Student: The target is a DbpA RNA binding domain-containing protein from Eubacteriales.

Target sequence: MHSEVTRIYLNAGKKKKIRIIDIVGTFSNIKGINNEDIGVIEVHDLYSYVDVLNYKGEKFLKDYNQINIKKKLVKVRRDNKI

Starting minibinder: MTIEELVRIVGELLEPENRRRFRRMVRQYRRGIEGISEAKEYEDQRFFRENLSSEGYLYYLRLLSLLQDEDDRRRRRRRAQ

Folding the sequences together gives this model.
């Protein structure tokens, strides 16, 4: 079951100096993800969310369980809360 | 880029009927993001995502990042006093 929008959980936030613009820059350079695929971004103290649009998020999650943001390895997973 | 430059850019990219809401949002966030509910923050981002091109929305996200940085600096100063 593939939804148009996938909310991605990132295990990093403000405590690791992650900003919205860092997430934008990282995701816009991920294979298969373009600027128009980036949706709502929330940055909290210890974690973040990013919405990936246009059915691209599930394909991203098949290929990645972690990514580099600001030279830090950040775990990614689907946010199962709807 | 500065907050003022980004406010001008995003405002110019929005249809006229959405500019008042946008400016009000900027004023509210500059007073303190801590006082704005997570639901309102999400709703604001969704609204502007739907009312800007993808390029315009990236300018909006840059602006939002700077607003959060400003708010973080302001809160740090209050704790130090």
């Amino acid at each position: 079951m593939h939804s148009e929008v996938t909310r991605i959980y990132l295990n990093a936030g403000k405590k690791k100096k992650i900003r919205i613009i860092d997430i934008v820059g990282t995701f816009s350079n991920i294979k298969g993800i373009n600027n128009e695929d980036i949706g709502v971004i929330e940055v909290h103290d210890l974690y973040s969310y990013v919405d990936v649009l246009n059915y691209k998020g599930e394909k991203f999650l098949k290929d990645y369980n972690q990514i580099n943001i600001k030279k830090k390895l950040v775990k990614v997973r689907r946010d199962n809360k709807i | 880029m500065t907050i003022e430059e980004l406010v001008r850019i995003v405002g110019e990219l929005l249809e006229p009927e959405n500019r008042r809401r946008f400016r009000r949002m900027v004023r509210q966030y500059r007073r303190g993001i801590e006082g704005i509910s997570e639901a309102k923050e999400y709703e604001d981002q969704r609204f502007f995502r739907e009312n800007l091109s993808s390029e315009g929305y990236l300018y909006y996200l840059r602006l939002l990042s700077l607003l959060q940085d400003e708010d973080d600096r302001r809160r740090r100063r209050r704790r130090a006093q």

Tutor: All structures and binding effects here are computed predictions, not experimental findings.

Student: The first trial is Gln45Trp + Arg62Glu + Gln68Leu. Binder Gln45 touches target Val40 and hydrogen-bonds to the Ile41 backbone, while binder Arg62 and Gln68 rest on target Ile21 and Ile20.

Tutor: Predicted affinity falls sharply, and no reliable binding arrangement emerges. Tryptophan may be too bulky to replace glutamine against the target's strand, though any of the replacements could contribute.

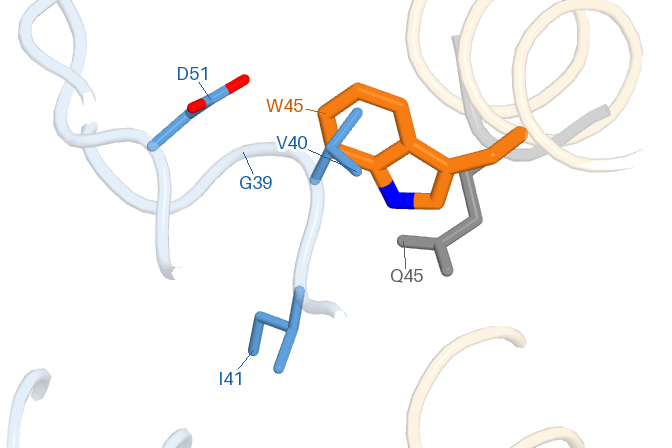
Gln45Trp overlaid on the earlier pose near target Val40 and Ile41, with the old side chain gray, the new one orange and target residues blue. Here and below, any dashes link polar atoms that lie close in one sampled model; the description keeps to bonds found in a majority of the models.

Student: What about Ser54Ala + Leu58Ile, in binder helix 4? Ser54 lies against target Glu36, and Leu58 against target Asn35.

Tutor: This is predicted to bind better and becomes the running best. Ala54 keeps the serine's contact, while Ile58 reaches target Val24 as well as Asn35. The added hydrophobic packing is a plausible reason.

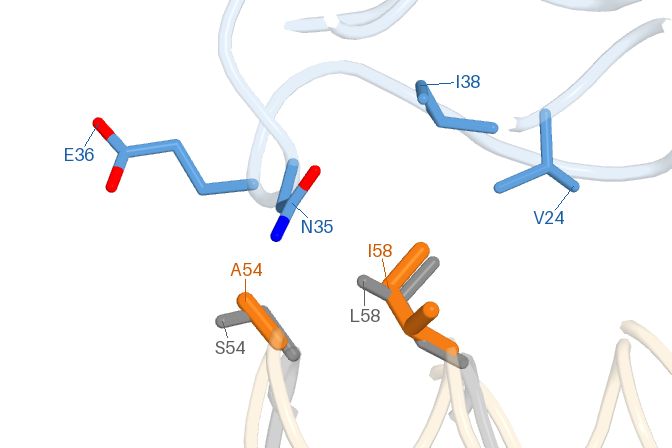
Ser54Ala + Leu58Ile beside target Val24, Asn35 and Glu36.

Student: Next is Arg49His + Tyr57Phe. Arg49 hydrogen-bonds to the target backbone at Glu36 and Ile38. Tyr57 covers target Gly39 and bonds to its backbone.

Tutor: It is expected to be a much weaker binder. His49 only grazes the target, and Phe57 still covers Gly39 but lacks the bonding hydroxyl. Losing these backbone hydrogen bonds probably matters.

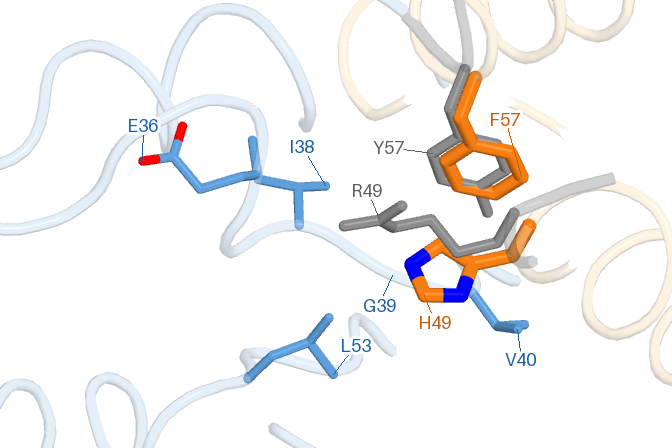
Arg49His + Tyr57Phe with target Glu36, Ile38 and Gly39.

Student: And Val7Ile + Gly35Pro + Tyr42Arg? Only Tyr42, in helix 3, has steady target contacts, touching Val40 and hydrogen-bonding to Asp51.

Tutor: Predicted affinity rises, so all three carry forward. Arg42 forms a salt bridge with target Glu42, despite the nearby positive charge of target Arg7, and binder Glu38 gains a hydrogen bond to target His44. Ile7 in helix 1 and Pro35 in a loop stay off the interface but might support the fold.

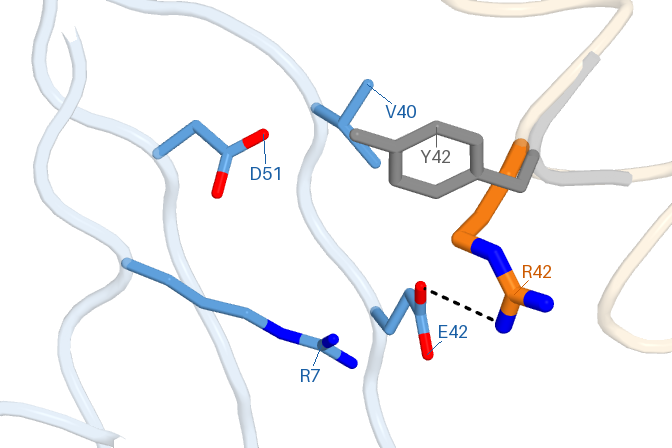
Tyr42Arg among target Arg7, Val40, Glu42 and Asp51.

Student: Then comes Arg49Phe + Ile58Glu + Asp72Tyr. Arg49 bonds to the target backbone, Ile58 meets target Val24 and Asn35, and Asp72 pairs with target Lys14.

Tutor: This is predicted to bind far more weakly. Phe49 lies on target Gly39 and Leu53 without those bonds, Glu58 hydrogen-bonds to Asn35 but leaves Val24, and Tyr72 has no lasting contact. A carboxylate probably suits the surface around Val24 poorly.

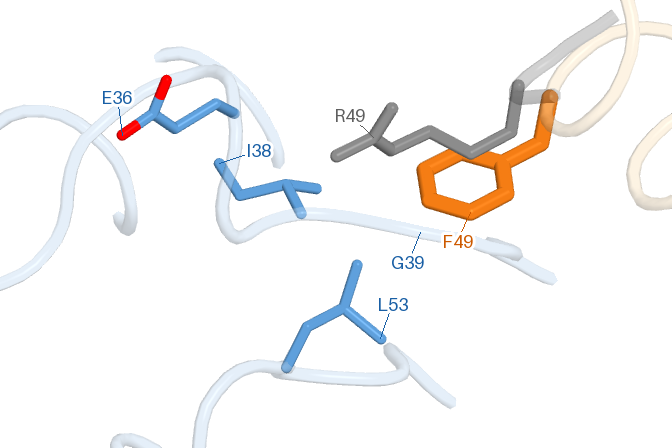
Arg49Phe near target Glu36, Ile38, Gly39 and Leu53.

Student: How does Glu38Gln + Arg42Gln + Arg46Trp fare in helix 3? Glu38 bonds to target His44, Arg42 pairs with target Glu42, and Arg46 skims target Val40.

Tutor: It is predicted to bind worse. Gln38 keeps the hydrogen bond, while Gln42 and Trp46 settle on Val40. The new packing may not make up for leaving target Glu42.

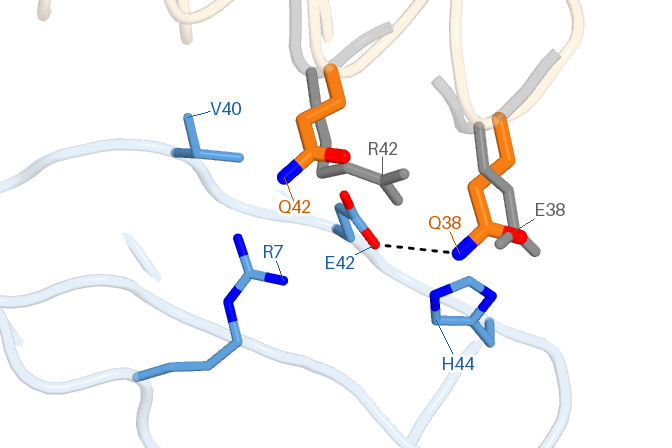
Glu38Gln + Arg42Gln with target Val40, Glu42 and His44.

Student: What of Glu38Met + Lys40Glu + Glu55Asp? Glu38 bonds to target His44 but sits near the similarly charged target Glu42. Lys40 has no steady contact, and Glu55 hydrogen-bonds to target Asn35.

Tutor: The set is expected to help and joins the running best. Met38 lies across Glu42 and His44, plausibly replacing repulsion with packing. Asp55 keeps the hydrogen bond and binder Ile58 reaches target Ile38, although binder Asp72 loses its salt bridge.

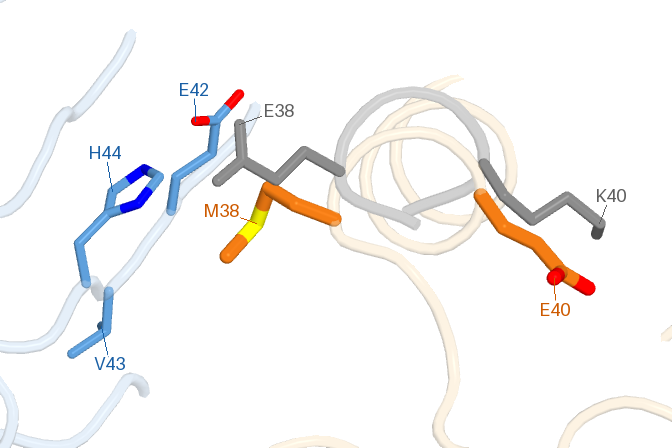
Glu38Met + Lys40Glu with target Glu42, Val43 and His44.

Student: Now Ala54His + Leu61Met. Ala54 sits against target Asn35 and Glu36, and Leu61 against Ile20 and Val24 on a target helix.

Tutor: Predicted affinity falls steeply. Met61 adds target Ile41 to its contacts, but His54 loses Asn35, and binder Asp55 loses its bond there. Histidine may be too large for this close approach.

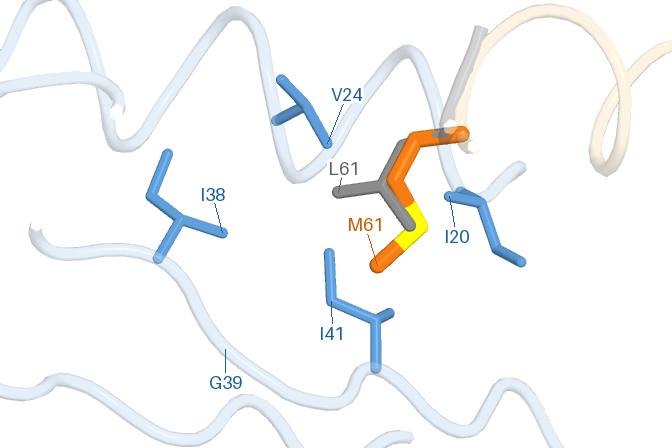
Leu61Met among target Ile20, Val24 and Ile41.

Student: And Arg46Trp + Tyr57Ser + Ser65Val? Arg46 skims target Val40 and Tyr57 bonds to target Gly39. Ser65 nestles against target Ile20 and Ile21, hydrogen-bonding to the latter's backbone.

Tutor: This is predicted to bind much worse, with no dependable placement on the target. Serine is probably too short to stand in for tyrosine, and valine has no hydroxyl to offer the backbone.

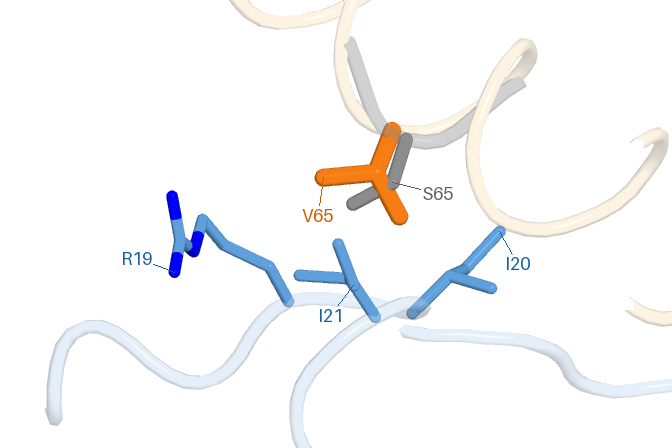
Ser65Val overlaid on the earlier pose by target Arg19, Ile20 and Ile21.

Student: What happens with Met38Ile + Tyr57Phe + Ser65Arg? Met38 covers target Glu42 and His44, while Tyr57 and Ser65 make those backbone bonds.

Tutor: The combination is expected to hurt badly, and the new contacts are uncertain. Both bonding hydroxyls disappear, and arginine may crowd the space that serine fits.

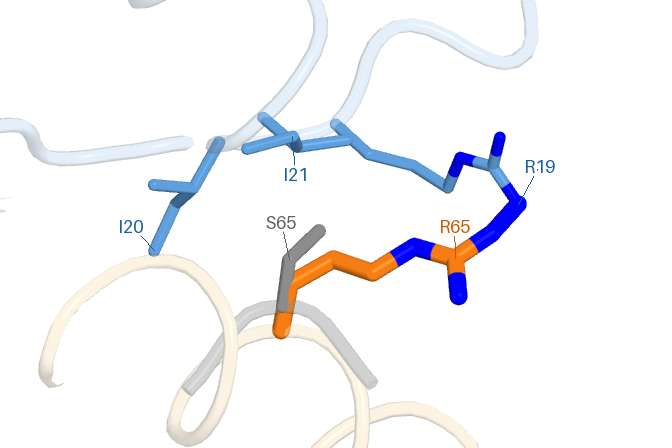
Ser65Arg beside target Arg19, Ile20 and Ile21.

Student: The next trial is Gln45Gly + Tyr57Asn. Gln45 and Tyr57 lie along one target strand, bonding to its backbone at Ile41 and Gly39.

Tutor: Predicted affinity falls a long way, and no clear complex forms. Glycine has no side chain and asparagine is much shorter than tyrosine, so the binder likely loses its hold on the strand.

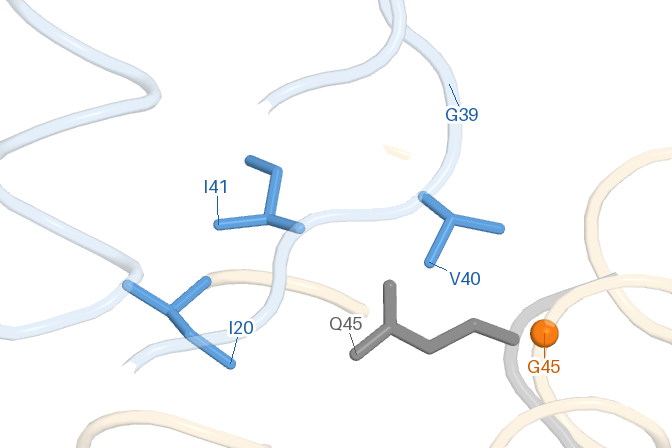
Gln45Gly overlaid on the earlier pose near target Gly39, Val40 and Ile41.

Student: How about Ala54Val + Ile58Leu + Leu61Ile? Ala54 touches target Asn35 and Glu36, Ile58 touches target Val24, Asn35 and Ile38, and Leu61 touches target Ile20 and Val24.

Tutor: It is predicted to bind much more weakly. Ile61 adds target Ile21, but Val54 hardly meets its partners and Leu58 keeps only Asn35. Binder Asp55 and Tyr57 lose their hydrogen bonds too. Side-chain shape seems to matter here even when hydrophobic character is preserved.

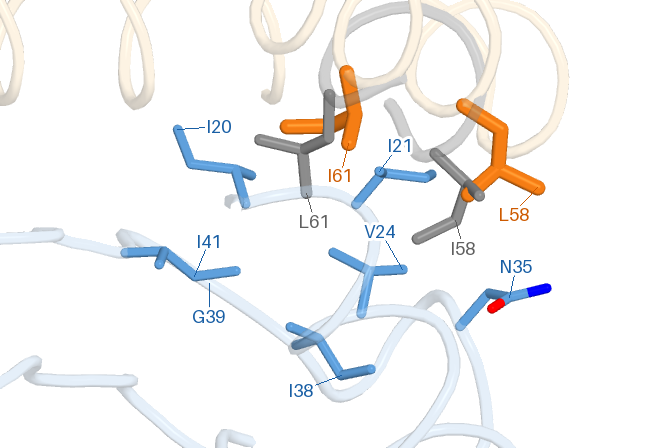
Ile58Leu + Leu61Ile among target Ile20, Ile21, Val24 and Asn35.

Student: And Ala54Leu + Leu61Val, starting from those same contacts?

Tutor: This too is expected to be a far weaker binder. Leu54 keeps only target Glu36, and Val61 trades target Ile20 for Ile21. Binder Asp55 and Tyr57 again lose their bonds. Bulk at 54, or branching near the backbone at 61, may change how helix 4 sits.

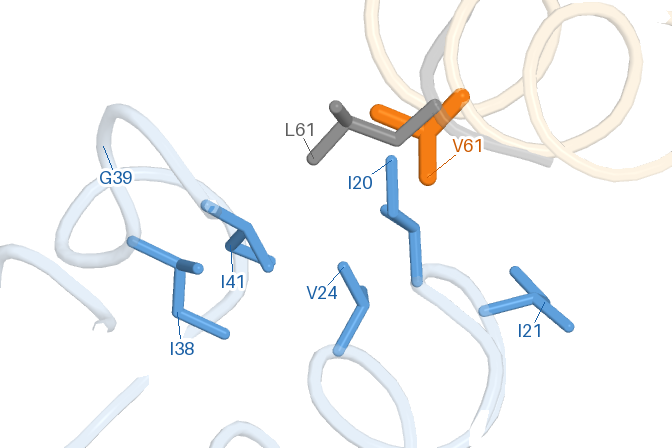
Leu61Val with target Ile20, Ile21 and Val24.

Student: Next is Glu41Ala + Arg49Ser + Ile58His. Binder Glu41 brushes target Ile20 and Ile41, Arg49 now rests on target Gly39 and Leu53, and Ile58 meets target Val24, Asn35 and Ile38.

Tutor: Predicted affinity falls greatly. Ala41 and Ser49 make no steady contact, and His58 retains only Asn35. Binder Asp72 regains its salt bridge, but that apparently cannot offset the lost packing.

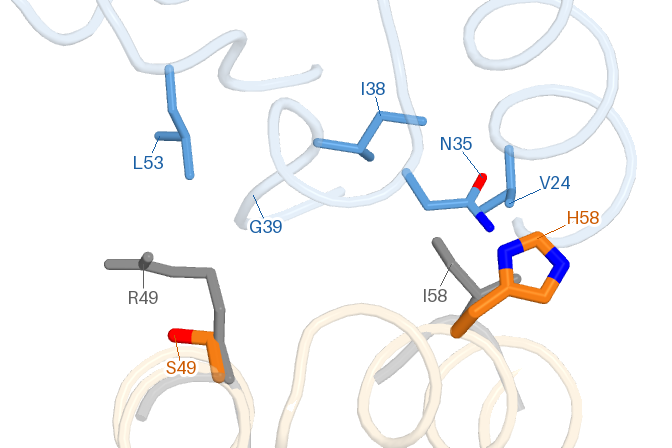
Arg49Ser + Ile58His with target Val24, Asn35, Gly39 and Leu53.

Student: What about Arg42Ala + Asp55Ser + Gln68Arg? Arg42 pairs with target Glu42, Asp55 bonds to target Asn35, and Gln68 grazes target Ile20.

Tutor: It is predicted to bind far worse, without a trustworthy docked structure. Serine might miss Asn35, or arginine might be unwelcome beside the hydrophobic Ile20, but this trial cannot separate the causes.

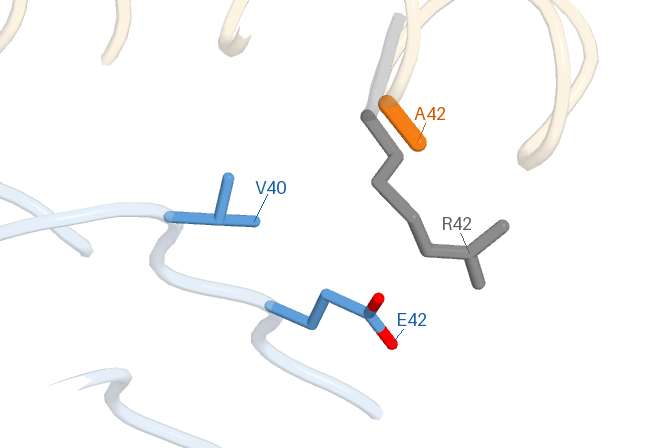
Arg42Ala overlaid on the earlier pose by target Val40 and Glu42.

Student: Then Met38Glu + Arg42Tyr + Ile58Leu restores three starting residues. Met38 covers target Glu42 and His44, Arg42 pairs with that glutamate, and Ile58 meets target Val24, Asn35 and Ile38.

Tutor: Going back is expected to hurt considerably. Glu38 bonds to His44, Tyr42 lies on target Val40, and Leu58 touches only Asn35. Giving up contact with target Glu42 and Val24 is a likely cost.

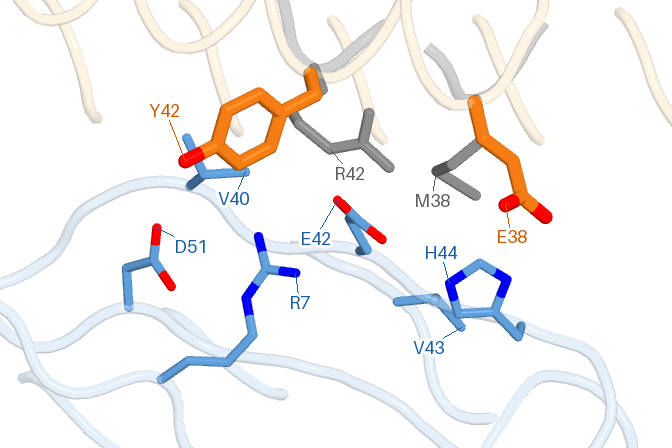
Met38Glu + Arg42Tyr near target Val40, Glu42 and His44.

Student: And Gln45Met + Arg49Glu? Gln45 touches target Val40 and bonds to the Ile41 backbone, while Arg49 lies on target Gly39 and Leu53.

Tutor: This is predicted to bind much more weakly. Neither new residue holds a contact, and the binder shifts on the target. Methionine cannot reproduce glutamine's hydrogen bond and glutamate reverses the charge at 49, so helix 3 probably loses its anchoring.

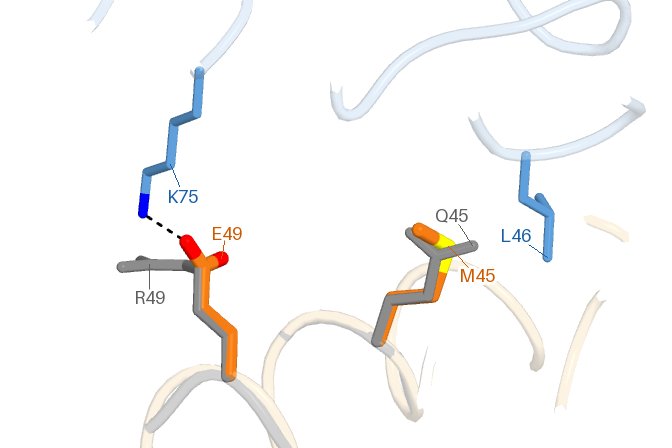
Gln45Met + Arg49Glu, with the old binder overlaid on the new pose and target Leu46 and Lys75 drawn.

Student: How does Arg42Ala + Arg62Ile + Gln68Ile do? Arg42 pairs with target Glu42 near target Arg7, Arg62 rests on target Ile21, and Gln68 grazes target Ile20.

Tutor: It is predicted to bind more tightly and becomes the running best. Ala42 touches Glu42, giving up both the salt bridge and the repulsion from Arg7. Ile62 offers Ile21 a hydrophobic partner, which may explain some of the gain, while Ile68 still only brushes Ile20.

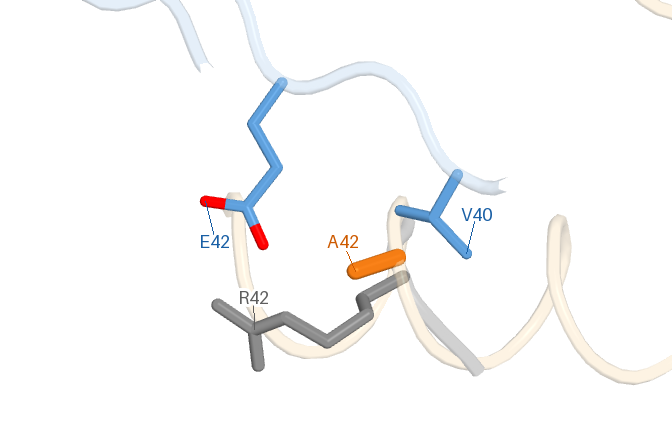
Arg42Ala beside target Val40 and Glu42.

Student: What about Phe22Leu + Ala42Arg + Arg46Glu? Phe22, in helix 2, is off the interface, Ala42 touches target Glu42, and Arg46 now rests on target Val40.

Tutor: Predicted affinity is essentially unchanged, so the running best stays. Leu22 makes no steady contact. Arg42 forms salt bridges with target Glu42 and Asp51 but again approaches target Arg7, and Glu46 nearly loses Val40. Gains and losses may cancel.

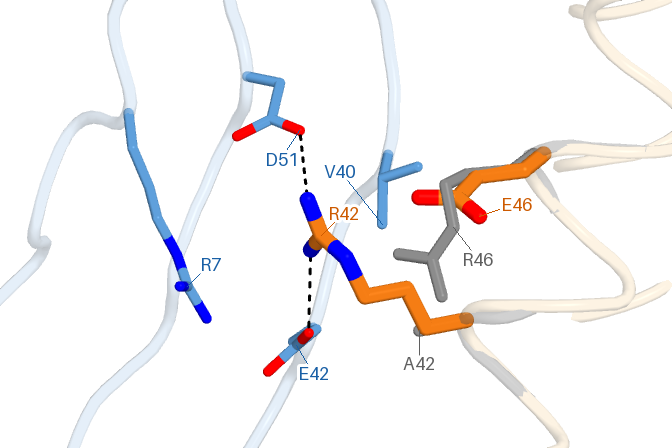
Ala42Arg + Arg46Glu among target Arg7, Val40, Glu42 and Asp51.

Student: Which design is best overall?

Tutor: It is the one carrying Val7Ile + Gly35Pro + Glu38Met + Lys40Glu + Tyr42Ala + Ser54Ala + Glu55Asp + Leu58Ile + Arg62Ile + Gln68Ile. It is predicted to bind far better than the starting design, with a confidently modelled interface.

Its sequence: MTIEELIRIVGELLEPENRRRFRRMVRQYRRGIEPISMAEEAEDQRFFRENLSADGYIYYLILLSLLIDEDDRRRRRRRAQ

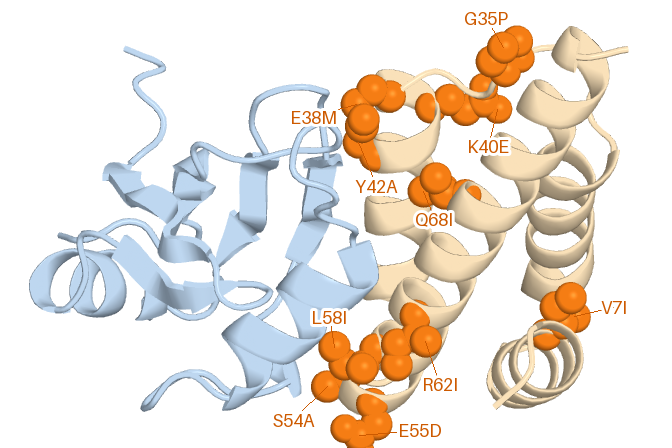
The final complex, with the target pale blue, the binder pale orange and side chains that differ from the start as orange spheres.

Student: So what does this target want from a binder?

Tutor: The predictions favor hydrogen bonds to the target's backbone, next to closely fitted hydrophobic packing. Since the replacements come in groups, each position's preference is an inference.

Binder Gln45, Tyr57 and Ser65 bond to the backbone of target Ile41, Gly39 and Ile21, which calls for polar groups with suitable reach. The long Arg49 lies against target Leu53. Every trial replacing any of these four is predicted to bind much worse.

The target patch of Ile20, Ile21 and Val24 favors aliphatic side chains on binder helix 4: Ile58, Leu61, Ile62 and Leu64. Beside target Asn35, the favored binder residues are a small Ala54 and a hydrogen-bonding Asp55. An uncharged Met38 suits target Glu42 and His44. Binder Asp69 pairs with target Arg19, though no trial tests it, while salt bridges from binder positions 42 and 72 appear dispensable.

On the binder, the predictions argue against removing the backbone-bonding groups, enlarging 54 or 65, putting leucine or a polar residue at 58, and swapping Leu61 for a differently shaped hydrophobic side chain.